# Antibody Fv mutants against 3-dehydroquinate dehydratase

Target, 3-dehydroquinate dehydratase: MKILVLNGPNLGRLGTREPEIYGHTTHADLVALCEQTGKDLGVDVEVRQTNHEGEMIGWLHEAADDRIPVVLNAAAWTHYSVAVADACGMLTAPLVEVHISNVHKREDFRQHSYISAVASGVIVGLGVQGYPLAIRWLAER

Starting Fv, numbered sequentially along each chain: VH: QVQLQQSGAELVKPGASVKISCKASGYSFTYDEMNWVKQRPGKGLEWIGQIIIFNGNTNYNGKFKGKATLTADKSSSTAYMQFSSLTSEDSAVYFCARADIDDGSILDYWGQGTTLTVSS VL: DIQMTQTTSSLSASLGDRVSISCRASQDVDKLFNWYQQKPDGTVKLLIHYASYLVSGVPSRFSGSGFGTDYSLTITNLEQEDIATYFCQQRFDLPYTFGAGTKLEIK

Computed backbone of the complex, before any changes:
Amino acid sequence: MKILVLNGPNLGRLGTREPEIYGHTTHADLVALCEQTGKDLGVDVEVRQTNHEGEMIGWLHEAADDRIPVVLNAAAWTHYSVAVADACGMLTAPLVEVHISNVHKREDFRQHSYISAVASGVIVGLGVQGYPLAIRWLAER
Amino acid sequence: QVQLQQSGAELVKPGASVKISCKASGYSFTYDEMNWVKQRPGKGLEWIGQIIIFNGNTNYNGKFKGKATLTADKSSSTAYMQFSSLTSEDSAVYFCARADIDDGSILDYWGQGTTLTVSS
Amino acid sequence: DIQMTQTTSSLSASLGDRVSISCRASQDVDKLFNWYQQKPDGTVKLLIHYASYLVSGVPSRFSGSGFGTDYSLTITNLEQEDIATYFCQQRFDLPYTFGAGTKLEIK
Repeated sequence: MKILVLNGPNLGRLGTREPEIYGHTTHADLVALCEQTGKDLGVDVEVRQTNHEGEMIGWLHEAADDRIPVVLNAAAWTHYSVAVADACGMLTAPLVEVHISNVHKREDFRQHSYISAVASGVIVGLGVQGYPLAIRWLAER
Repeated sequence: QVQLQQSGAELVKPGASVKISCKASGYSFTYDEMNWVKQRPGKGLEWIGQIIIFNGNTNYNGKFKGKATLTADKSSSTAYMQFSSLTSEDSAVYFCARADIDDGSILDYWGQGTTLTVSS
Repeated sequence: DIQMTQTTSSLSASLGDRVSISCRASQDVDKLFNWYQQKPDGTVKLLIHYASYLVSGVPSRFSGSGFGTDYSLTITNLEQEDIATYFCQQRFDLPYTFGAGTKLEIK
């Protein structure tokens, strides 16, 4: 079983670890967390990130064609992109929408999601742990 | 209501260090990206870098790496920018501006700015 | 680094006019692009995000458009309070960069 974790704009920029600072979740650490969750569950997890809307749409089409379940953090596209949402609507396996922050505690524009309307479920506000939770749900269903 | 309150103006001598604060209030600060922006007279805005509050990690504009140090204290909801080895080129207004970790650098709220003057 | 070019450094217009401010990115920024307003007192506010989405509370006489490398901010029915400097910003890649600004004055 393969699960595709897709991250939208700027999620590849979780920062660089400082030598004197602890609690260091980089994007590489997020990838490792997702991959380890897959190993623990016996599923193949692949993580991708892009700032290009067209590339994200292509990846969603790939997942639709190959019947791959998706964990999606569409980042800013969540609030704007009908095109990404339409691509999600083509999926033939479940989609779980994830956000690191609780978008419902933020500004009005952050509270509307085009992705939620086509997702099987939504996890918000649980930090990076939303990703393992989404992967587990997909793997154990 | 979201507010970003910066520390007051600074007048310092060349070679000194300074630490500018940005206190966030009216919301949960944990999943902010706190950005810092430099504005010199007659020049546009320059992005200095950001601190990602929940993990403490930073991204710097290479131009300011080694010059500026970004830190944060979650318990006081305060971000800090420290400069070292100040020169007259560092005289500017400095802004903090926040974004959400999930939508990157939509700088939706800005502090009032802190004027730094480096003079002999 | 992505260069953001606002070729017009200042504009002079009359109350009630329609003005447009252009910004060009040195590469495709895929609408990961914002407009900011800086008032004469130095206060900076976000006006538009994702090229065309108005922030809540921004007057509807402001609009943004563009894609790829070419973006514009349009203000219709120009009012006195619109005296400001307008900056574009790309948020496509690090380091984030701003245009040099376009100062709007009422004649």

All structures and outcomes described here are computed predictions, not laboratory measurements.

## 1. Heavy-chain N57D, I101F, D103L and D108Y

Heavy-chain Asn57 hydrogen-bonds to the target's Leu14 backbone, and Ile101 rests against target Leu14 and Ile100. Heavy-chain Asp103 and Asp108 both form salt bridges with target Arg110.

Predicted binding is sharply reduced, and the starting design remains the running best. The mutant cannot be placed reliably on the target. Removing the acidic partners of Arg110 is a plausible cause, although no swap is isolated.

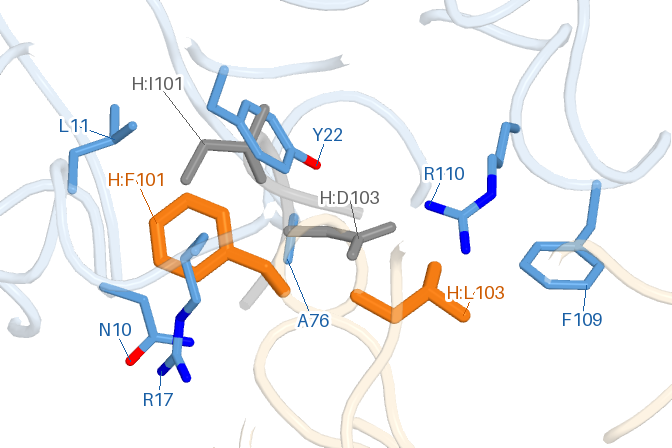
Heavy-chain D103L and I101F near target Leu11, Ala76 and Arg110, with old side chains gray, new ones orange and target residues blue. In every panel, a dashed line is a polar contact in that particular model; the discussion ignores those that don't recur across predictions.

## 2. Light-chain L94E and P95L

In CDR-L3, Leu94 lies against target Arg13, while Pro95 makes no lasting contact.

The modelled interaction gets stronger, and this mutant becomes the running best. Glu94 touches target Asn10 and Arg13, Leu95 grazes Arg13, and light-chain Arg91 now leans on Asn10. Target Arg13 loses its bonds to light-chain Asp93 and heavy-chain Asn59. Glutamate may suit this polar, basic spot better than leucine, but replacing proline could also relax the loop.

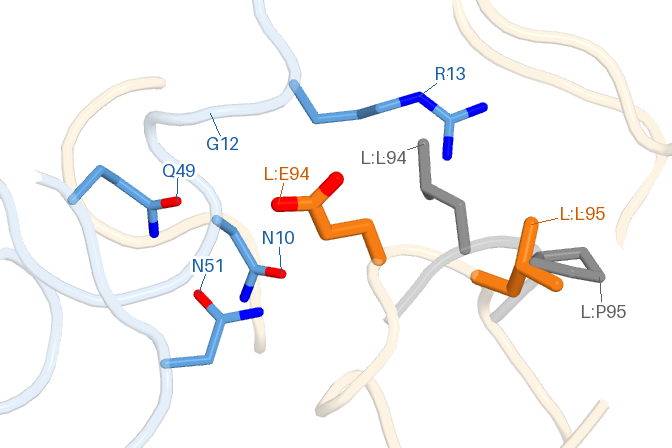
Light-chain L94E and P95L with target Asn10, Gly12 and Arg13.

## 3. Light-chain F92Y

Light-chain Phe92 sits against target Asn51 and His52, with a hydrogen bond from its backbone to Asn51.

Predicted binding is essentially unchanged, and the swap is not kept. Tyrosine makes the same contacts, so its added hydroxyl appears to contribute little.

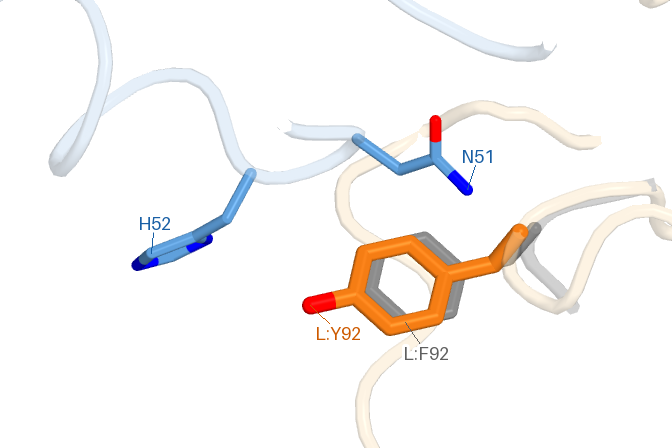
Light-chain F92Y with target Asn51 and His52.

## 4. Heavy-chain Y27Q

Tyr27, in CDR-H1, only brushes target Arg106.

This swap is predicted to boost binding and joins the running best. Gln27 lies along target Arg106 and hydrogen-bonds to both it and Glu107. Heavy-chain Tyr31 and Tyr109 also gain hydrogen bonds to Arg106 and Glu107, respectively. A flexible amide that both donates and accepts hydrogen bonds probably fits this oppositely charged pair better than a rigid ring.

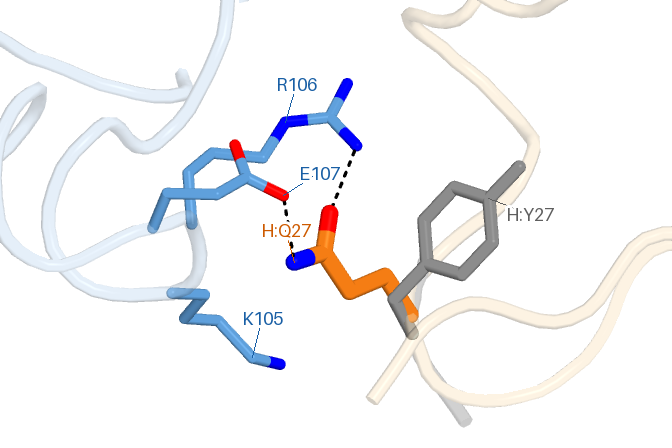
Heavy-chain Y27Q with target Lys105, Arg106 and Glu107.

## 5. Heavy-chain T58L, D102P and D108F with light-chain Y53N

Heavy-chain Thr58 hydrogen-bonds to target Thr16 and Glu18, Asp102 to target Asn73, Ile100 and Ser101, and Asp108 pairs with target Arg110. Light-chain Tyr53 touches target Tyr80.

Predicted binding falls steeply, no dependable complex emerges, and the swaps are dropped. Proline cannot reproduce the hydrogen bonds of Asp102 and may distort CDR-H3, though the other swaps could share the blame.

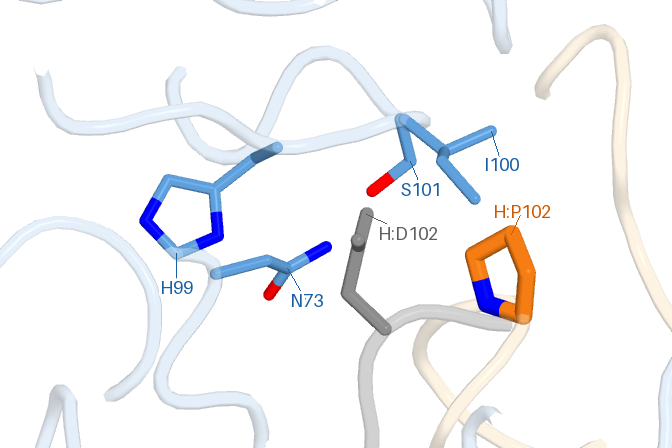
Heavy-chain D102P, laid onto the earlier design's pose, with target Asn73, His99, Ile100 and Ser101.

## 6. Heavy-chain I101Y with light-chain E94V

Heavy-chain Ile101 meets hydrophobic target Leu14 and Ile100. In the running best, light-chain Glu94 touches target Asn10 and forms a salt bridge with Arg13.

The modelled interaction gets much weaker, so neither swap is retained. Tyr101 keeps the old contacts and reaches target Leu11 and Arg13, while Val94 touches Arg13 without pairing with its charge. Heavy-chain Asn57 and Thr58 lose contacts with target Thr16 and Glu18. The bulky ring may displace this target loop, the lost charge may matter, or both.

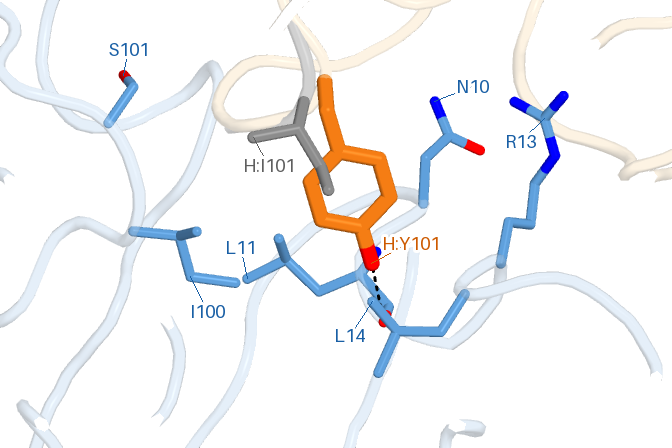
Heavy-chain I101Y with target Leu11, Arg13, Leu14 and Ile100.

## 7. Heavy-chain S28T

Heavy-chain Ser28 hydrogen-bonds to target Arg106 through its backbone.

The swap leaves predicted binding about level and is set aside. Thr28 retains the bond, as expected for a contact that does not use the side chain.

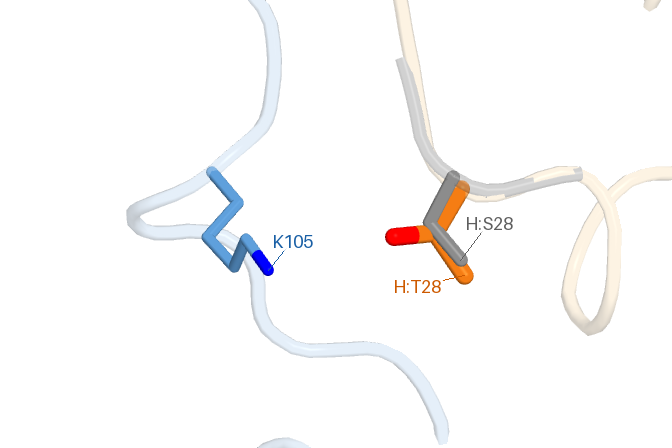
Heavy-chain S28T beside target Lys105.

## 8. Light-chain Y53H

Tyr53, in CDR-L2, rests on target Tyr80.

Predicted binding hardly moves, and the running best stands. His53 also rests on Tyr80, suggesting that a smaller aromatic ring serves equally well.

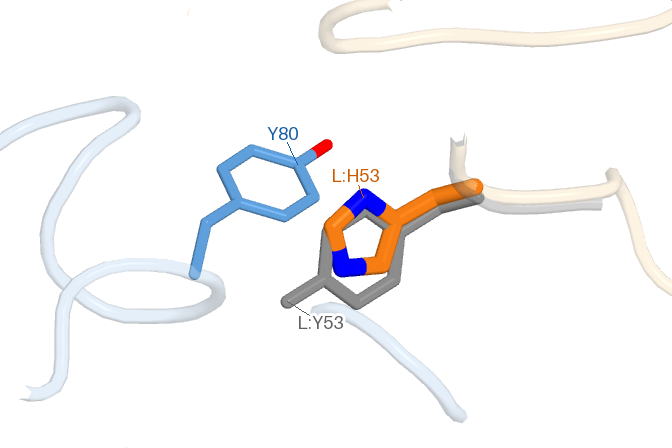
Light-chain Y53H with target Tyr80.

## 9. Light-chain H49Y and Y53F

Light-chain framework residue His49 hydrogen-bonds to target Tyr80 and touches both it and Phe109. Light-chain Tyr53 also contacts Tyr80.

The modelled interaction is about as strong as before, and the pair is not adopted. Tyr49 keeps only the Phe109 contact, while Phe53 stays on Tyr80. Light-chain Tyr50 shifts from target Trp77 toward Ala76 and His79, and light-chain Asp30 gains a backbone hydrogen bond to Tyr80. These gains and losses may cancel.

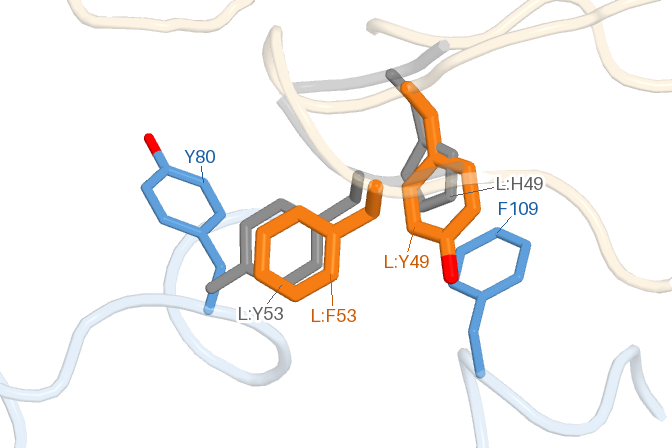
Light-chain H49Y and Y53F with target Tyr80 and Phe109.

## 10. Heavy-chain D32E

Asp32, in CDR-H1, forms a salt bridge with target Arg106.

Predicted binding is effectively unchanged, so aspartate stays. Glu32 preserves the bridge, implying that either side-chain length can deliver the charge.

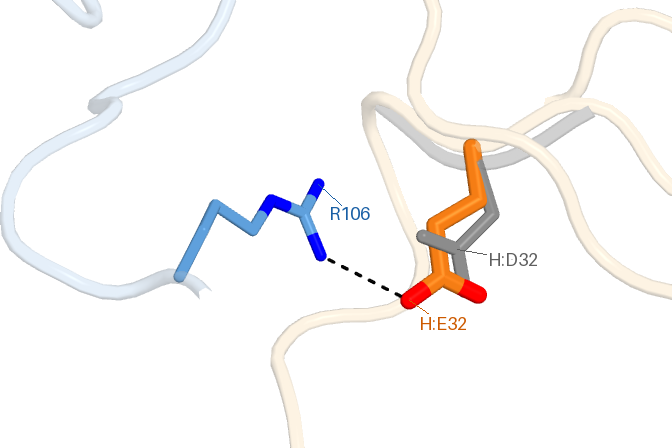
Heavy-chain D32E with target Arg106.

## 11. Heavy-chain Y109R

Heavy-chain Tyr109 lies against target Glu107 and hydrogen-bonds to it.

The swap is predicted to diminish binding and is discarded. Although arginine could in principle pair with Glu107, it makes only glancing contact. Heavy-chain Gln27 also loses its hydrogen bond to Glu107 and its packing against target Arg106. The tyrosine probably helps organize this network, and nearby target arginines may disfavor another positive charge.

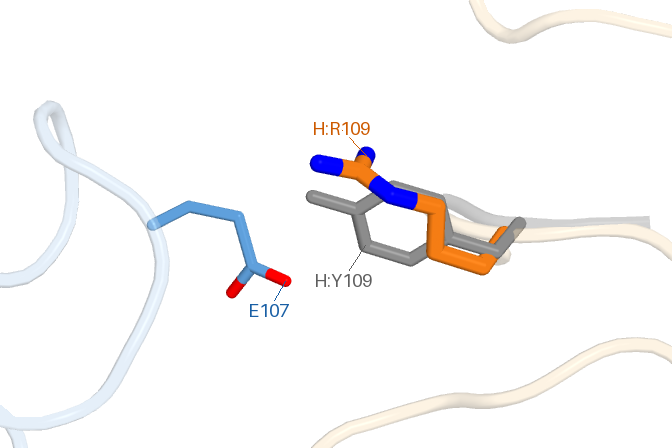
Heavy-chain Y109R with target Glu107.

## 12. Heavy-chain D100E and D102L with light-chain Y53M and R91T

Heavy-chain Asp100 bonds to target Ser101 and Arg106, and Asp102 to target Asn73, Ile100 and Ser101. Light-chain Tyr53 touches target Tyr80, and Arg91 contacts target Asn10.

Predicted binding is greatly reduced, the mutant's placement is uncertain, and the running best is retained. Leucine at heavy-chain 102 would leave polar target groups without a partner, a likely but unisolated cause.

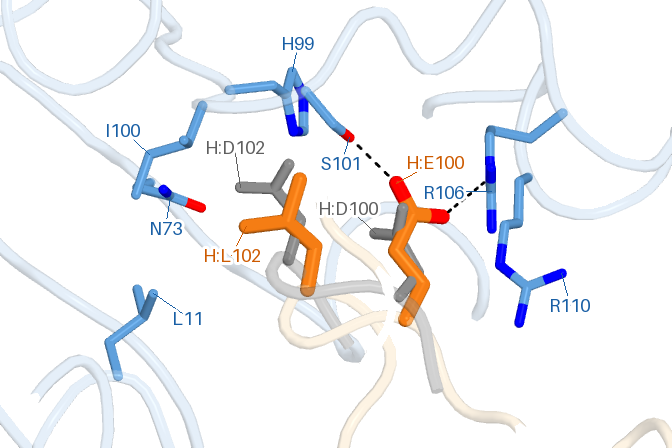
Heavy-chain D102L and D100E with target Asn73, His99, Ser101, Arg106 and Arg110.

## 13. Heavy-chain R98Y and D103V with light-chain Y50K and R91L

Heavy-chain Arg98 and Asp103 form salt bridges with target Glu107 and Arg110, respectively. Light-chain Tyr50 lies against target Trp77 and Tyr80, and Arg91 against target Asn10.

The modelled interaction gets far weaker, with no trustworthy binding arrangement, and nothing is carried forward. The swaps remove charge pairing and aromatic packing together, so the loss cannot be traced to one position.

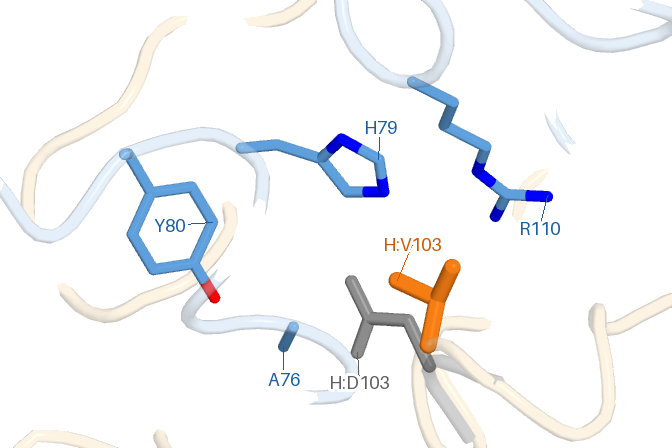
Heavy-chain D103V with target Ala76, His79, Tyr80 and Arg110.

## 14. Heavy-chain D100E and I106A with light-chain Y53H and Y96F

Heavy-chain Asp100 bonds to target Ser101 and Arg106 and touches Arg110, while heavy-chain Ile106 meets target Phe109. Light-chain Tyr53 rests on target Tyr80, and Tyr96 has no persistent contact.

Predicted binding is improved, making this mutant the running best. Glu100 keeps the aspartate's contacts and adds packing along Arg106. His53 stays on Tyr80, neither Ala106 nor Phe96 steadily touches the target, and light-chain Glu94 gains contact with target Gly12. The longer acid may fit better between the arginines, but the contacts do not settle the cause. Y53H was neutral alone, and D100E also appeared in mutant 12, suggesting that other swaps drove that loss.

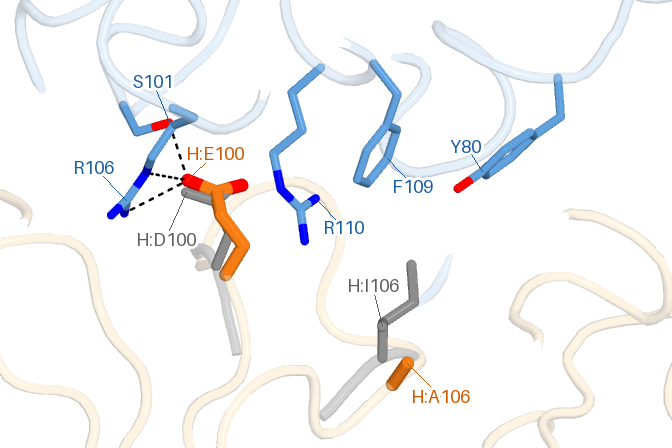
Heavy-chain D100E and I106A with target Ser101, Arg106, Phe109 and Arg110.

## 15. Heavy-chain R98K, S105I and D108Y with light-chain Y50L

Heavy-chain Arg98 pairs with target Glu107, Asp108 pairs with target Arg110, and Ser105 skims target Asn10. Light-chain Tyr50 hydrogen-bonds to target Trp77 and lies against it and Tyr80.

Together these swaps are predicted to diminish binding, and they are not kept. Lys98 loses the salt bridge yet remains near the like-charged target Arg106, and Tyr108 trades its bridge for contact with target Phe109. Ile105 settles against Asn10, while Leu50 touches target Ala76 and Tyr80 but leaves Trp77. The added packing apparently does not repay the lost polar bonds.

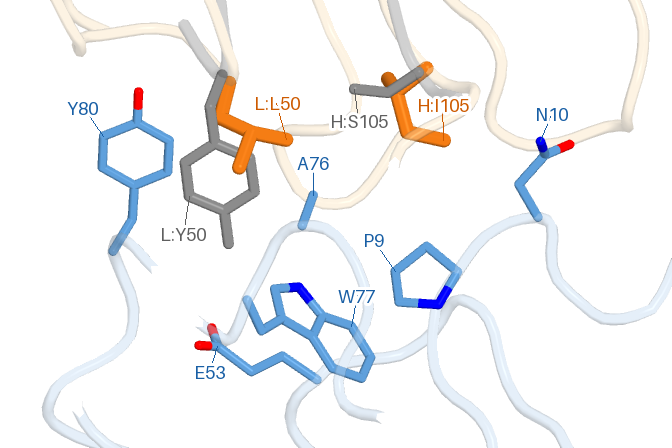
Light-chain Y50L and heavy-chain S105I with target Asn10, Ala76, Trp77 and Tyr80.

## The best design and what the target favors

Mutant 14 is the overall best, with a confidently modelled interface and predicted binding far stronger than at the start. It carries heavy-chain Y27Q, D100E and I106A and light-chain Y53H, L94E, P95L and Y96F.

Final Fv: VH: QVQLQQSGAELVKPGASVKISCKASGQSFTYDEMNWVKQRPGKGLEWIGQIIIFNGNTNYNGKFKGKATLTADKSSSTAYMQFSSLTSEDSAVYFCARAEIDDGSALDYWGQGTTLTVSS VL: DIQMTQTTSSLSASLGDRVSISCRASQDVDKLFNWYQQKPDGTVKLLIHYASHLVSGVPSRFSGSGFGTDYSLTITNLEQEDIATYFCQQRFDELFTFGAGTKLEIK

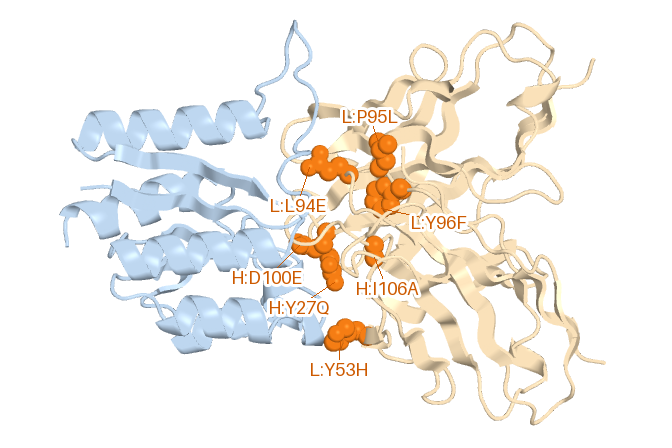
The final complex, with the target pale blue, the binder pale orange and side chains that differ from the start as orange spheres.

The predictions favor polar partners for target Arg106, Glu107 and Arg110. On the heavy chain, these are acids at 32, 100, 103 and 108, together with Gln27, Arg98 and Tyr109. Heavy-chain Asp102 supplies hydrogen bonds around target Asn73 and Ser101, while the aliphatic Ile101 covers target Leu14 and Ile100.

On the light chain, the predictions favor Glu94, introduced with Leu95, beside target Arg13, and aromatic rings at 49, 50 and 53 around target Tyr80. Conservative swaps at heavy-chain 28 and 32 and light-chain 53 and 92 make little difference.

The predictions disfavor arginine at heavy-chain 109. They also argue against aromatic rings at heavy-chain 101 and nonpolar or aromatic replacements for Asp102, Asp103 and Asp108, although these were tested only alongside other swaps.